Tuning a helical minibinder against phosphoglycolate phosphatase

The target was phosphoglycolate phosphatase from Coriobacteriales: MALTGVDVTGRRLVIFDFDGTLADTIPAITATARTVLLGHGLAEDELGDLLRLVGPPFPQAYSLVYGFSPEEAMQITREYREIYHGLGVAAWPLFDGVRELLEDLRAAGRLTAVASSKRGFMVERALEDNGVSALFDVRRGKPSDGEVAKATTIAQVLDDLGLSAADAVMVGDRYHDVEAASACGMPCVGVTYGGAAAPGELEGAGACAVAATVDELRRVLLGS

The starting design was a minibinder of 64 residues: DDDDDDDDKKELIRIIQRIPILLDKIRMALVNIIYEGSVTAEELEEIRQYAEEIEELLKKIEEL

Modelled complex:
């Protein structure tokens, strides 16, 4: 659904977040977090909605959602990463229609990129496992476990391609993506098909359009 | 129904969509202060601005 008068069908570059946007990673993220949390003194009935952990950065998400001290949240995060980094392609399958969308964008002459808060080596592995690495002109994640603002990663993509924010549109599934795009001066198309965003979250953050399916996303980006 | 009712419903939906985001920002700012072990005047002002925006939005609801 288009929410503003901004037309993104002519943008030279489409920048995608990875988790919840290109790949259906939420089940693996929440299952891994569940395993670690049960090892840190939570009972099954104390977990609540694990989707609350999807979006905010680790380790802070564990403090935010469950009240863990910084020290214990850091330990939970280390254990989480050890498990998660050992998972295979079943943990990051593309959403149905994403490969075709990338092919259609490239056939239309658009540049495509990933800008993710995920570690860069994990972005590369996940794209290779899905056989879509060659469908991206730039693939950026964060270089270390340290904190890197998503707006910084988006800016690096622009620099890699010699483009400005006026040439680009961001696609993401959480308000953080919308805000990072805004900080860089570009519009963001929100997507809800991954299920992580609260009702109205993307609209409230100022997404220029919200797509409930990959087919709707295609129509927003290509006009057809 | 008339145009005024439709406009009020759209505005309420917009406000409901914005307030949870502002609450998340306050919560995350507070968690970050805990991680830093101290608070700056800039961080407090940021939190204050989010709280003021929420209050303004609640006043708009009362006007609907």
């Amino acid at each position: 659904m288009a929410l503003t008068g901004v037309d993104v069908t002519g943008r030279r570059l489409v920048i995608f977040d990875f988790d919840g946007t290109l790949a259906d990673t939420i089940p693996a993220i929440t299952a891994t977090a569940r395993t670690v949390l049960l090892g840190h003194g939570l009972a099954e009935d104390e977990l609540g909605d694990l989707l609350r952990l999807v979006g905010p950065p680790f380790p802070q998400a564990y403090s935010l959602v469950y009240g863990f001290s910084p020290e214990e949240a850091m330990q939970i995060t280390r254990e989480y990463r050890e498990i998660y980094h050992g998972l295979g392609v079943a943990a990051w399958p593309l959403f149905d229609g994403v490969r075709e969308l990338l092919e259609d964008l490239r056939a239309a002459g658009r540049l495509t990129a990933v800008a993710s808060s995920k570690r860069g080596f994990m972005v590369e592995r996940a794209l290779e496992d899905n056989g879509v690495s060659a469908l991206f002109d730039v693939r950026r994640g964060k270089p270390s476990d340290g904190e890197v603002a998503k707006a910084t990663t988006i800016a690096q993509v622009l620099d890699d391609l010699g483009l400005s924010a006026a040439d680009a549109v961001m696609v993401g599934d959480r308000y953080h993506d919308v805000e990072a795009a805004s900080a860089c001066g570009m519009p963001c198309v929100g997507v809800t098909y991954g299920g992580a965003a609260a009702p109205g979250e993307l609209e409230g953050a100022g997404a220029c359009a919200v797509a409930a399916t990959v087919d709707e996303l295609r129509r927003v980006l290509l006009g057809s | 129904d008339d145009d005024d009712d439709d406009d009020d419903k759209k505005e309420l939906i917009r406000i409901i969509q914005r307030i949870p985001i502002l609450l998340d920002k306050i919560r995350m700012a507070l968690v970050n202060i805990i991680y830093e072990g101290s608070v700056t005047a800039e961080e407090l002002e940021e939190i204050r601005q989010y709280a003021e925006e929420i209050e303004e939005l609640l006043k708009k609801i009362e006007e609907l």

The site drew on two regions of the target. One ran from the loop residues Pro56 and Pro57 into helices bearing Pro59, Gln60, Ser63, Leu64, Pro70, Ala73 and Met74, and was largely nonpolar. The other, more acidic, comprised Arg174, Tyr175, Glu179 and the stretch from Ala198 to Ala205.

Every structure and binding effect described here was computed, not measured. Each trial mutated the current lead, meaning the best binder so far, and was compared with it. The first lead was the starting design, which could not be placed on the target with confidence.

Trial 1, p.Asp24Leu/p.Tyr35Ile, was predicted to bind worse. Both mutations put aliphatic side chains on the binder's first helix, but the greasier surface brought no reliable docking, so no contact could be blamed.

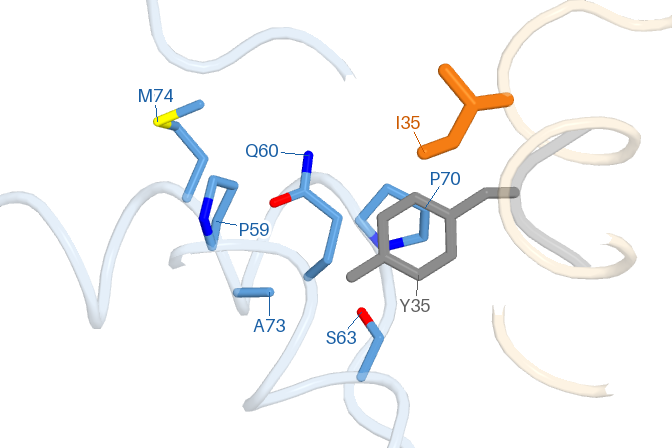
The p.Tyr35Ile mutation, with the old side chain in gray, the new one in orange and target residues, including Pro59, Ser63 and Met74, in blue. The close-ups each come from a single predicted structure, whose polar contacts are dashed; the text goes by what most predictions agree on, which may be fewer bonds.

In trial 2, p.Met28Asp gave weaker predicted binding. A flexible, nonpolar side chain on the first helix became short and negatively charged, and the binder's position remained uncertain.

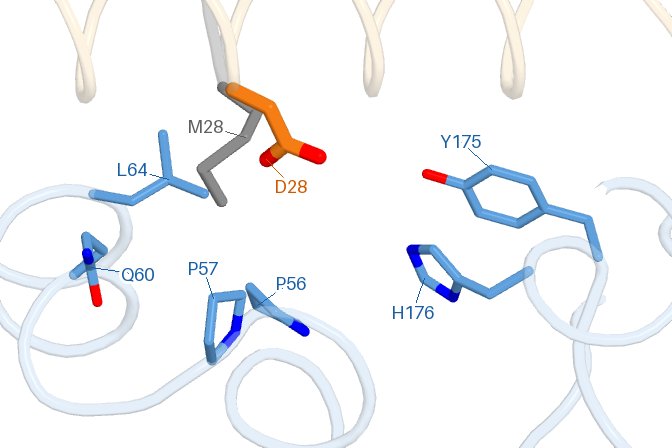
The p.Met28Asp mutation, with target residues including Pro57, Gln60, Leu64 and Tyr175.

Trial 3 combined p.Met28Phe/p.Tyr35Met and was also predicted to bind worse. The pair added an aromatic ring at one position and removed one two turns along, without yielding a complex firm enough to interpret.

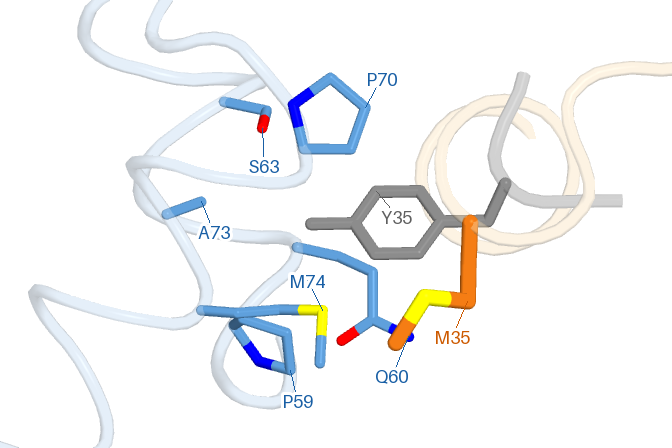
The p.Tyr35Met mutation, with the target's Pro59, Ser63, Pro70 and Met74.

With p.Ile21Lys/p.Arg27Val in trial 4, predicted binding was weaker. Net charge was preserved while a positive charge and a branched nonpolar group shifted along the helix. Again there were no dependable contacts to explain the result.

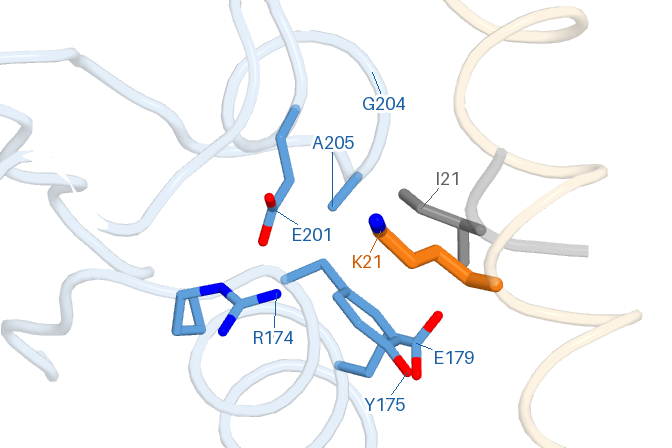
The p.Ile21Lys mutation, with the target's Tyr175, Glu179, Glu201 and Ala205.

Trial 5, p.Gln17Leu/p.Asn32Phe, left predicted binding about the same. Exchanging two amides on the first helix for hydrophobic groups did not settle where the binder sat.

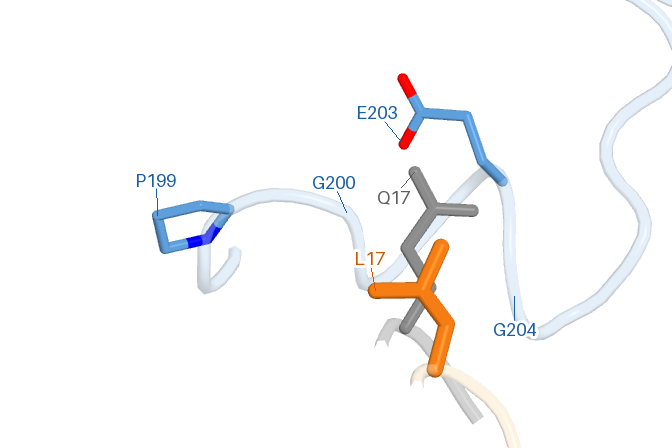
The p.Gln17Leu mutation, with the target's Pro199, Gly200, Glu203 and Gly204.

Trial 6 introduced p.Tyr50Lys, and predicted binding hardly changed. This mutation replaced a ring with a charged chain on the binder's second helix, and the docking stayed unresolved.

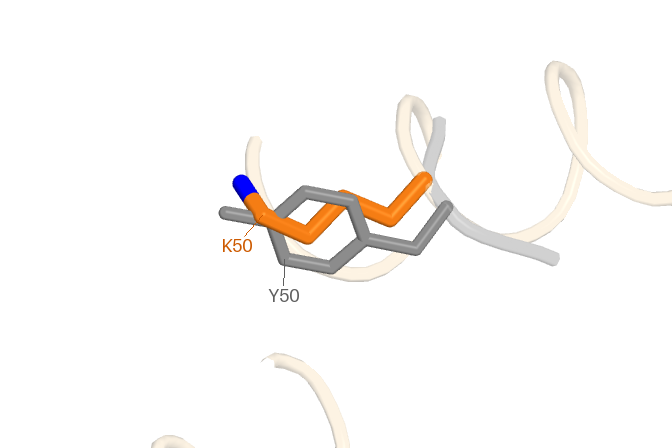
The p.Tyr50Lys mutation, with no target residue near enough to be drawn.

In trial 7, the p.Ile34Met/p.Tyr35Trp variant was predicted to bind about as well as the current lead. A more flexible side chain and a larger ring near the end of the first helix produced no well-defined interface.

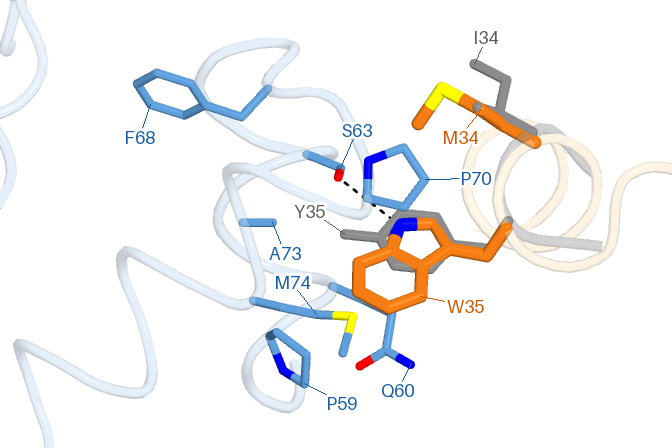
The p.Ile34Met/p.Tyr35Trp pair, with target residues including Pro59, Ser63, Phe68 and Met74.

Trial 8, p.Asp24Ser/p.Tyr35Ala, made predicted binding weaker. The positions that had received aliphatic groups in the first trial now received small ones, and the modelled complex was still too uncertain to show why they fared poorly.

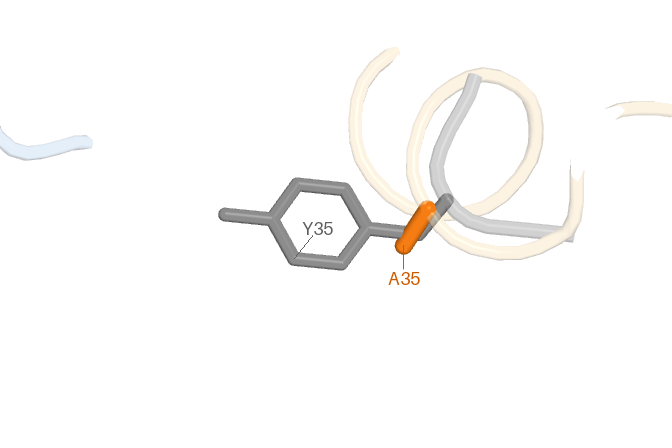
The p.Tyr35Ala mutation, with the old binder laid onto the new pose and no target residue near enough to be drawn.

For trial 9, p.Arg27Asn/p.Tyr35Leu was predicted to bind worse. The first helix lost a positive charge and an aromatic ring, and no reliable placement emerged. Every pair that had stripped the ring from binder position 35 had fared worse, which hinted that it mattered, although a second mutation always clouded the comparison. The starting design remained the current lead.

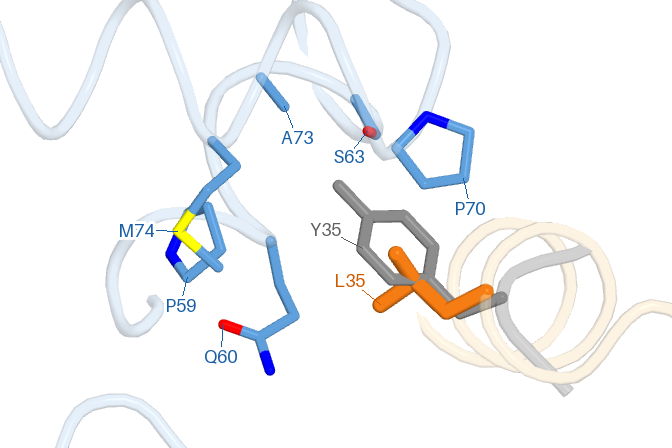
The p.Tyr35Leu mutation, with the target's Pro59, Gln60, Ser63 and Pro70.

Trial 10 made p.Ile16Thr/p.Gln17Gly, and predicted binding was far stronger. The binder now took up a confident position, with its first helix lying across both regions of the site. Its Thr16 made no consistent contact with the target, and its Gly17 only grazed the target's Pro199, Gly200, Glu201 and Gly204, so new contacts at these positions hardly explained the gain. Glycine usually costs a helix some stability, but having no side chain, it may have let this helix approach the target closely. That reading would fit the lack of improvement with the bulky leucine in trial 5, but neither mutation was tested alone, and the credit belonged to the pair. Both were carried forward.

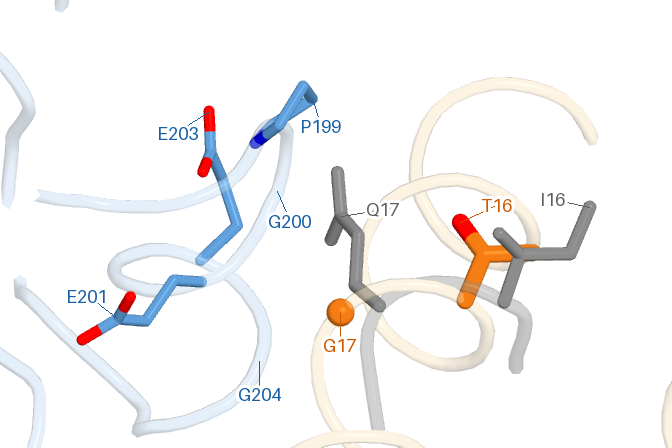
The p.Ile16Thr/p.Gln17Gly pair, with the target's Pro199, Gly200, Glu201, Glu203 and Gly204.

In trial 11, p.Arg14Lys left predicted binding essentially unchanged. The binder's Arg14 had brushed the target's Glu203 and Gly204, whereas lysine rested against Glu203. Either residue offered a positive charge beside an acidic side chain, which probably made them interchangeable. The current lead kept its arginine.

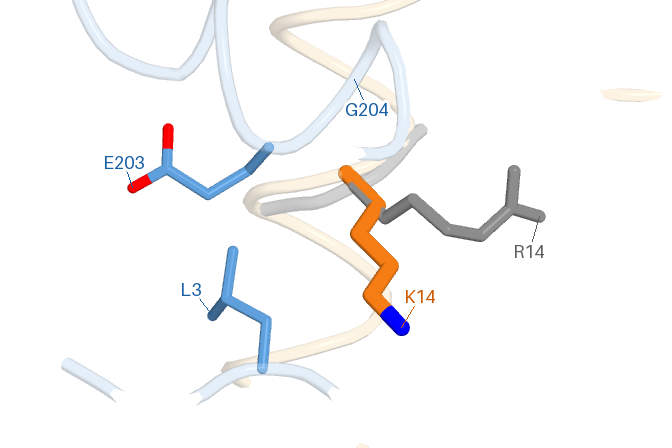
The p.Arg14Lys mutation, with the target's Leu3, Glu203 and Gly204.

Trial 12 tested p.Tyr35Ile alone, and the variant was predicted to bind far worse. The binder's Tyr35 had lain against the target's Pro59, Gln60, Ser63, Pro70 and Met74 and formed a hydrogen bond to Ser63. With isoleucine, the whole binder lost its well-defined position. Aromatic faces pack well against proline and methionine, and the shorter, branched isoleucine presumably could not cover this patch, nor could its side chain supply the hydrogen bond. The mutation was dropped.

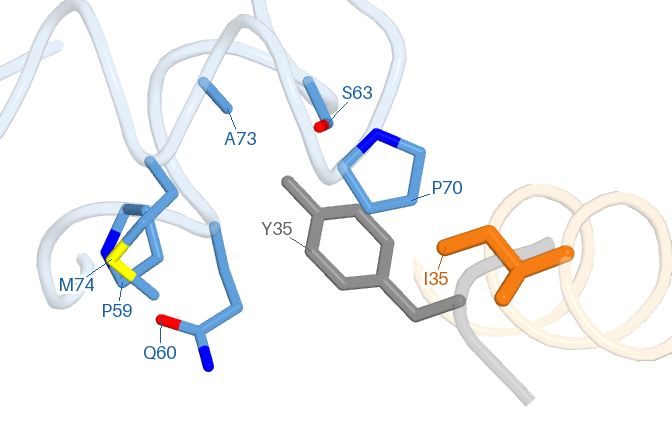
The p.Tyr35Ile mutation, with the target's Pro59, Gln60, Ser63, Pro70 and Met74.

With p.Ile21Glu in trial 13, predicted binding was far weaker. The binder's Ile21 had nestled against the target's Tyr175, Glu201 and Ala205, and after the change the complex could no longer be modelled with confidence. Glutamate probably both gave up nonpolar packing and brought a negative charge close to the target's Glu201 and Glu179. Even a charged region can offer nonpolar surface, here a ring, a methyl group and the carbon stem of a glutamate. Isoleucine was retained.

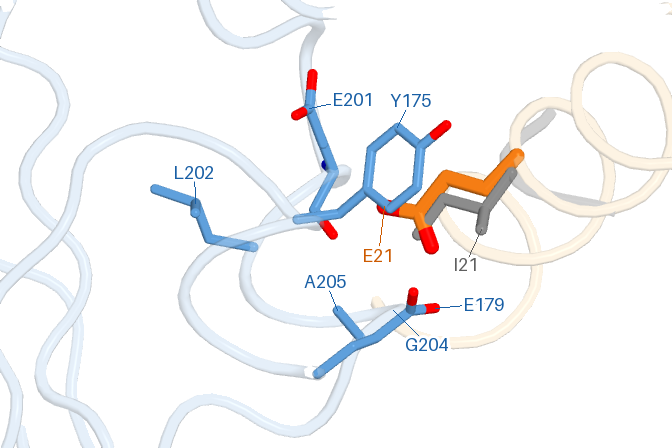
The p.Ile21Glu mutation, with the target's Tyr175, Glu179, Glu201 and Ala205.

Trial 14, p.Ile13Thr/p.Pro20Trp, was predicted to bind better. At binder position 13, threonine leaned on the target's Glu203 as isoleucine had. The binder's Pro20 had made no lasting contact, whereas Trp20 reached the target's Tyr175, Ala198 and Glu201. Elsewhere, the binder's Asp24 gained packing against the target's Tyr175, while its Arg18 and Tyr35 lost their packing against the target's Gly204 and Met74, respectively. The broad indole ring was a plausible source of the gain, and removing a proline from within a helix may also have helped, but the two mutations were not separated. Both entered the current lead.

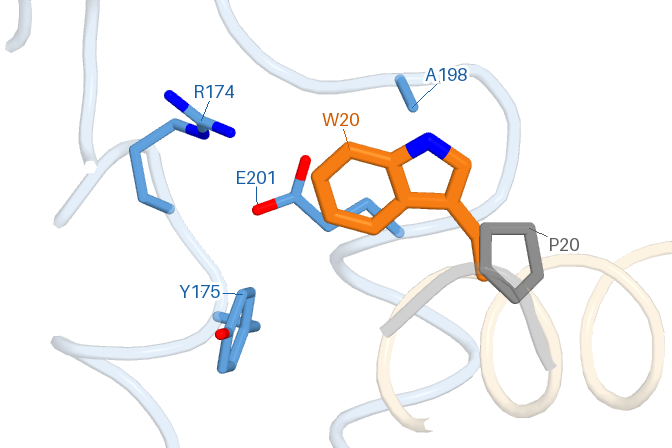
The p.Pro20Trp mutation, with the target's Arg174, Tyr175, Ala198 and Glu201.

In trial 15, p.Tyr35Trp gave stronger predicted binding. In the current lead, Tyr35 had packed against the target's Pro59, Ser63 and Pro70, with a hydrogen bond to Ser63. Tryptophan made all these interactions and extended to the target's Gln60, Ala73 and Met74, and the binder's Arg18 regained its contact with the target's Gly204. The larger ring seemed to cover the patch more fully while still offering a polar group to the serine. The same mutation had brought no gain in trial 7, perhaps because that binder had no settled position from which to use it, or because the accompanying mutation offset it. This time it was carried forward.

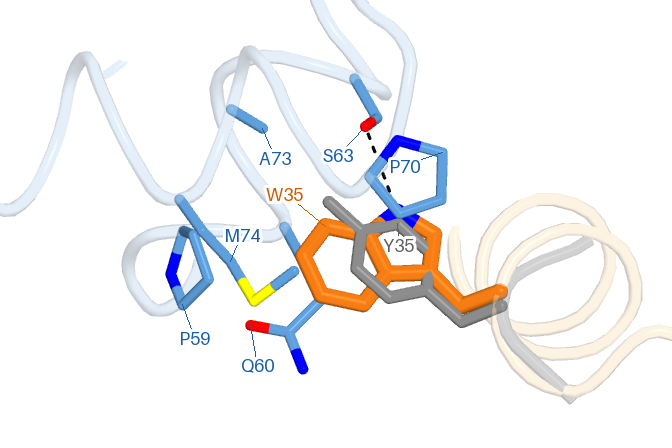
The p.Tyr35Trp mutation, with the target's Pro59, Gln60, Ser63, Pro70, Ala73 and Met74.

Trial 16 introduced p.Arg18Glu, and predicted binding stayed about level. The binder's Arg18 had formed a salt bridge with the target's Glu179 and packed against Gly204, whereas glutamate lost the bridge and only skimmed Gly204. The contacts alone did not explain why a charge reversal cost so little. Salt bridges open to water often contribute little net energy, which may have been the case here. The current lead was unchanged.

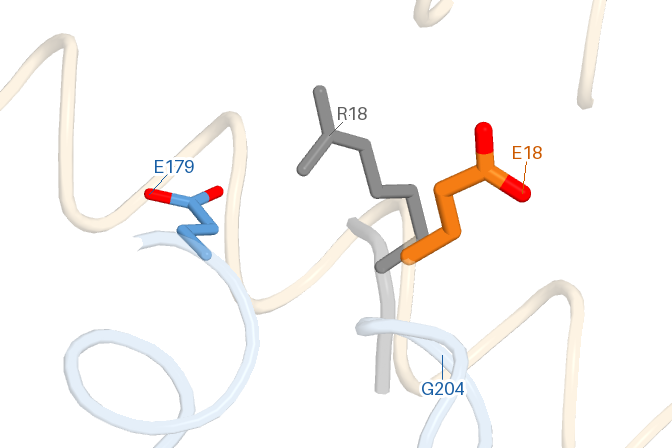
The p.Arg18Glu mutation, with the target's Glu179 and Gly204.

Trial 17, p.Thr13Tyr/p.Trp20Phe, was predicted to bind worse. The binder's Tyr13 kept threonine's contact with the target's Glu203, added Pro199 and Gly200, and formed a hydrogen bond to the Gly200 backbone. The binder's Phe20, however, held only the target's Ala198, giving up the contacts that tryptophan had made with Tyr175 and Glu201. The loss at position 20 may have outweighed the additions at position 13, though a cost from the tyrosine itself could not be excluded. Neither mutation was kept.

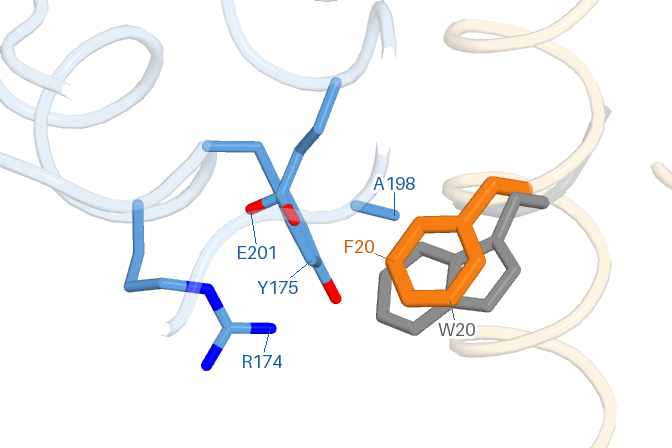
The p.Trp20Phe mutation, with the target's Arg174, Tyr175, Ala198 and Glu201.

The best design overall was the one from trial 15, carrying p.Ile13Thr/p.Ile16Thr/p.Gln17Gly/p.Pro20Trp/p.Tyr35Trp. It was predicted to bind far better than the start, through a confidently modelled interface.

Its sequence was: DDDDDDDDKKELTRITGRIWILLDKIRMALVNIIWEGSVTAEELEEIRQYAEEIEELLKKIEEL

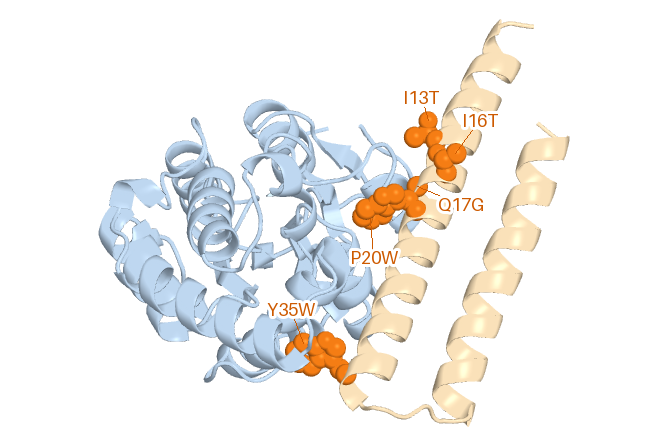
The whole final complex, with the target in pale blue, the binder in pale orange and the side chains that differ from the start as orange spheres.

Against this target, the predictions favored a single binder helix anchored in both regions of the site. Binder position 35 was best served by a large aromatic side chain able to form a hydrogen bond with the target's Ser63, with tryptophan ahead of tyrosine and isoleucine far behind. In the acidic region, they favored a nonpolar Ile21 against the target's Tyr175, Glu201 and Ala205 and, on the evidence of paired mutations, a broad Trp20 beside it. The binder's Thr16 and Gly17 together accompanied the largest predicted gain, possibly by leaving room for a close approach.

Between the anchors, the binder's Asp24 formed a hydrogen bond to the target's Tyr175, its Lys25 paired with the target's Glu179, and its Arg27, Met28 and Val31 together covered the target's Gln60, Ser63 and Leu64, although none of these was varied once the binder had docked. Binder positions 14 and 18 tolerated the changes tried. The predictions argued against losing the aromatic ring at binder position 35, placing a negative charge at position 21 and, less certainly, shrinking the ring at position 20 or keeping a bulky side chain at position 17.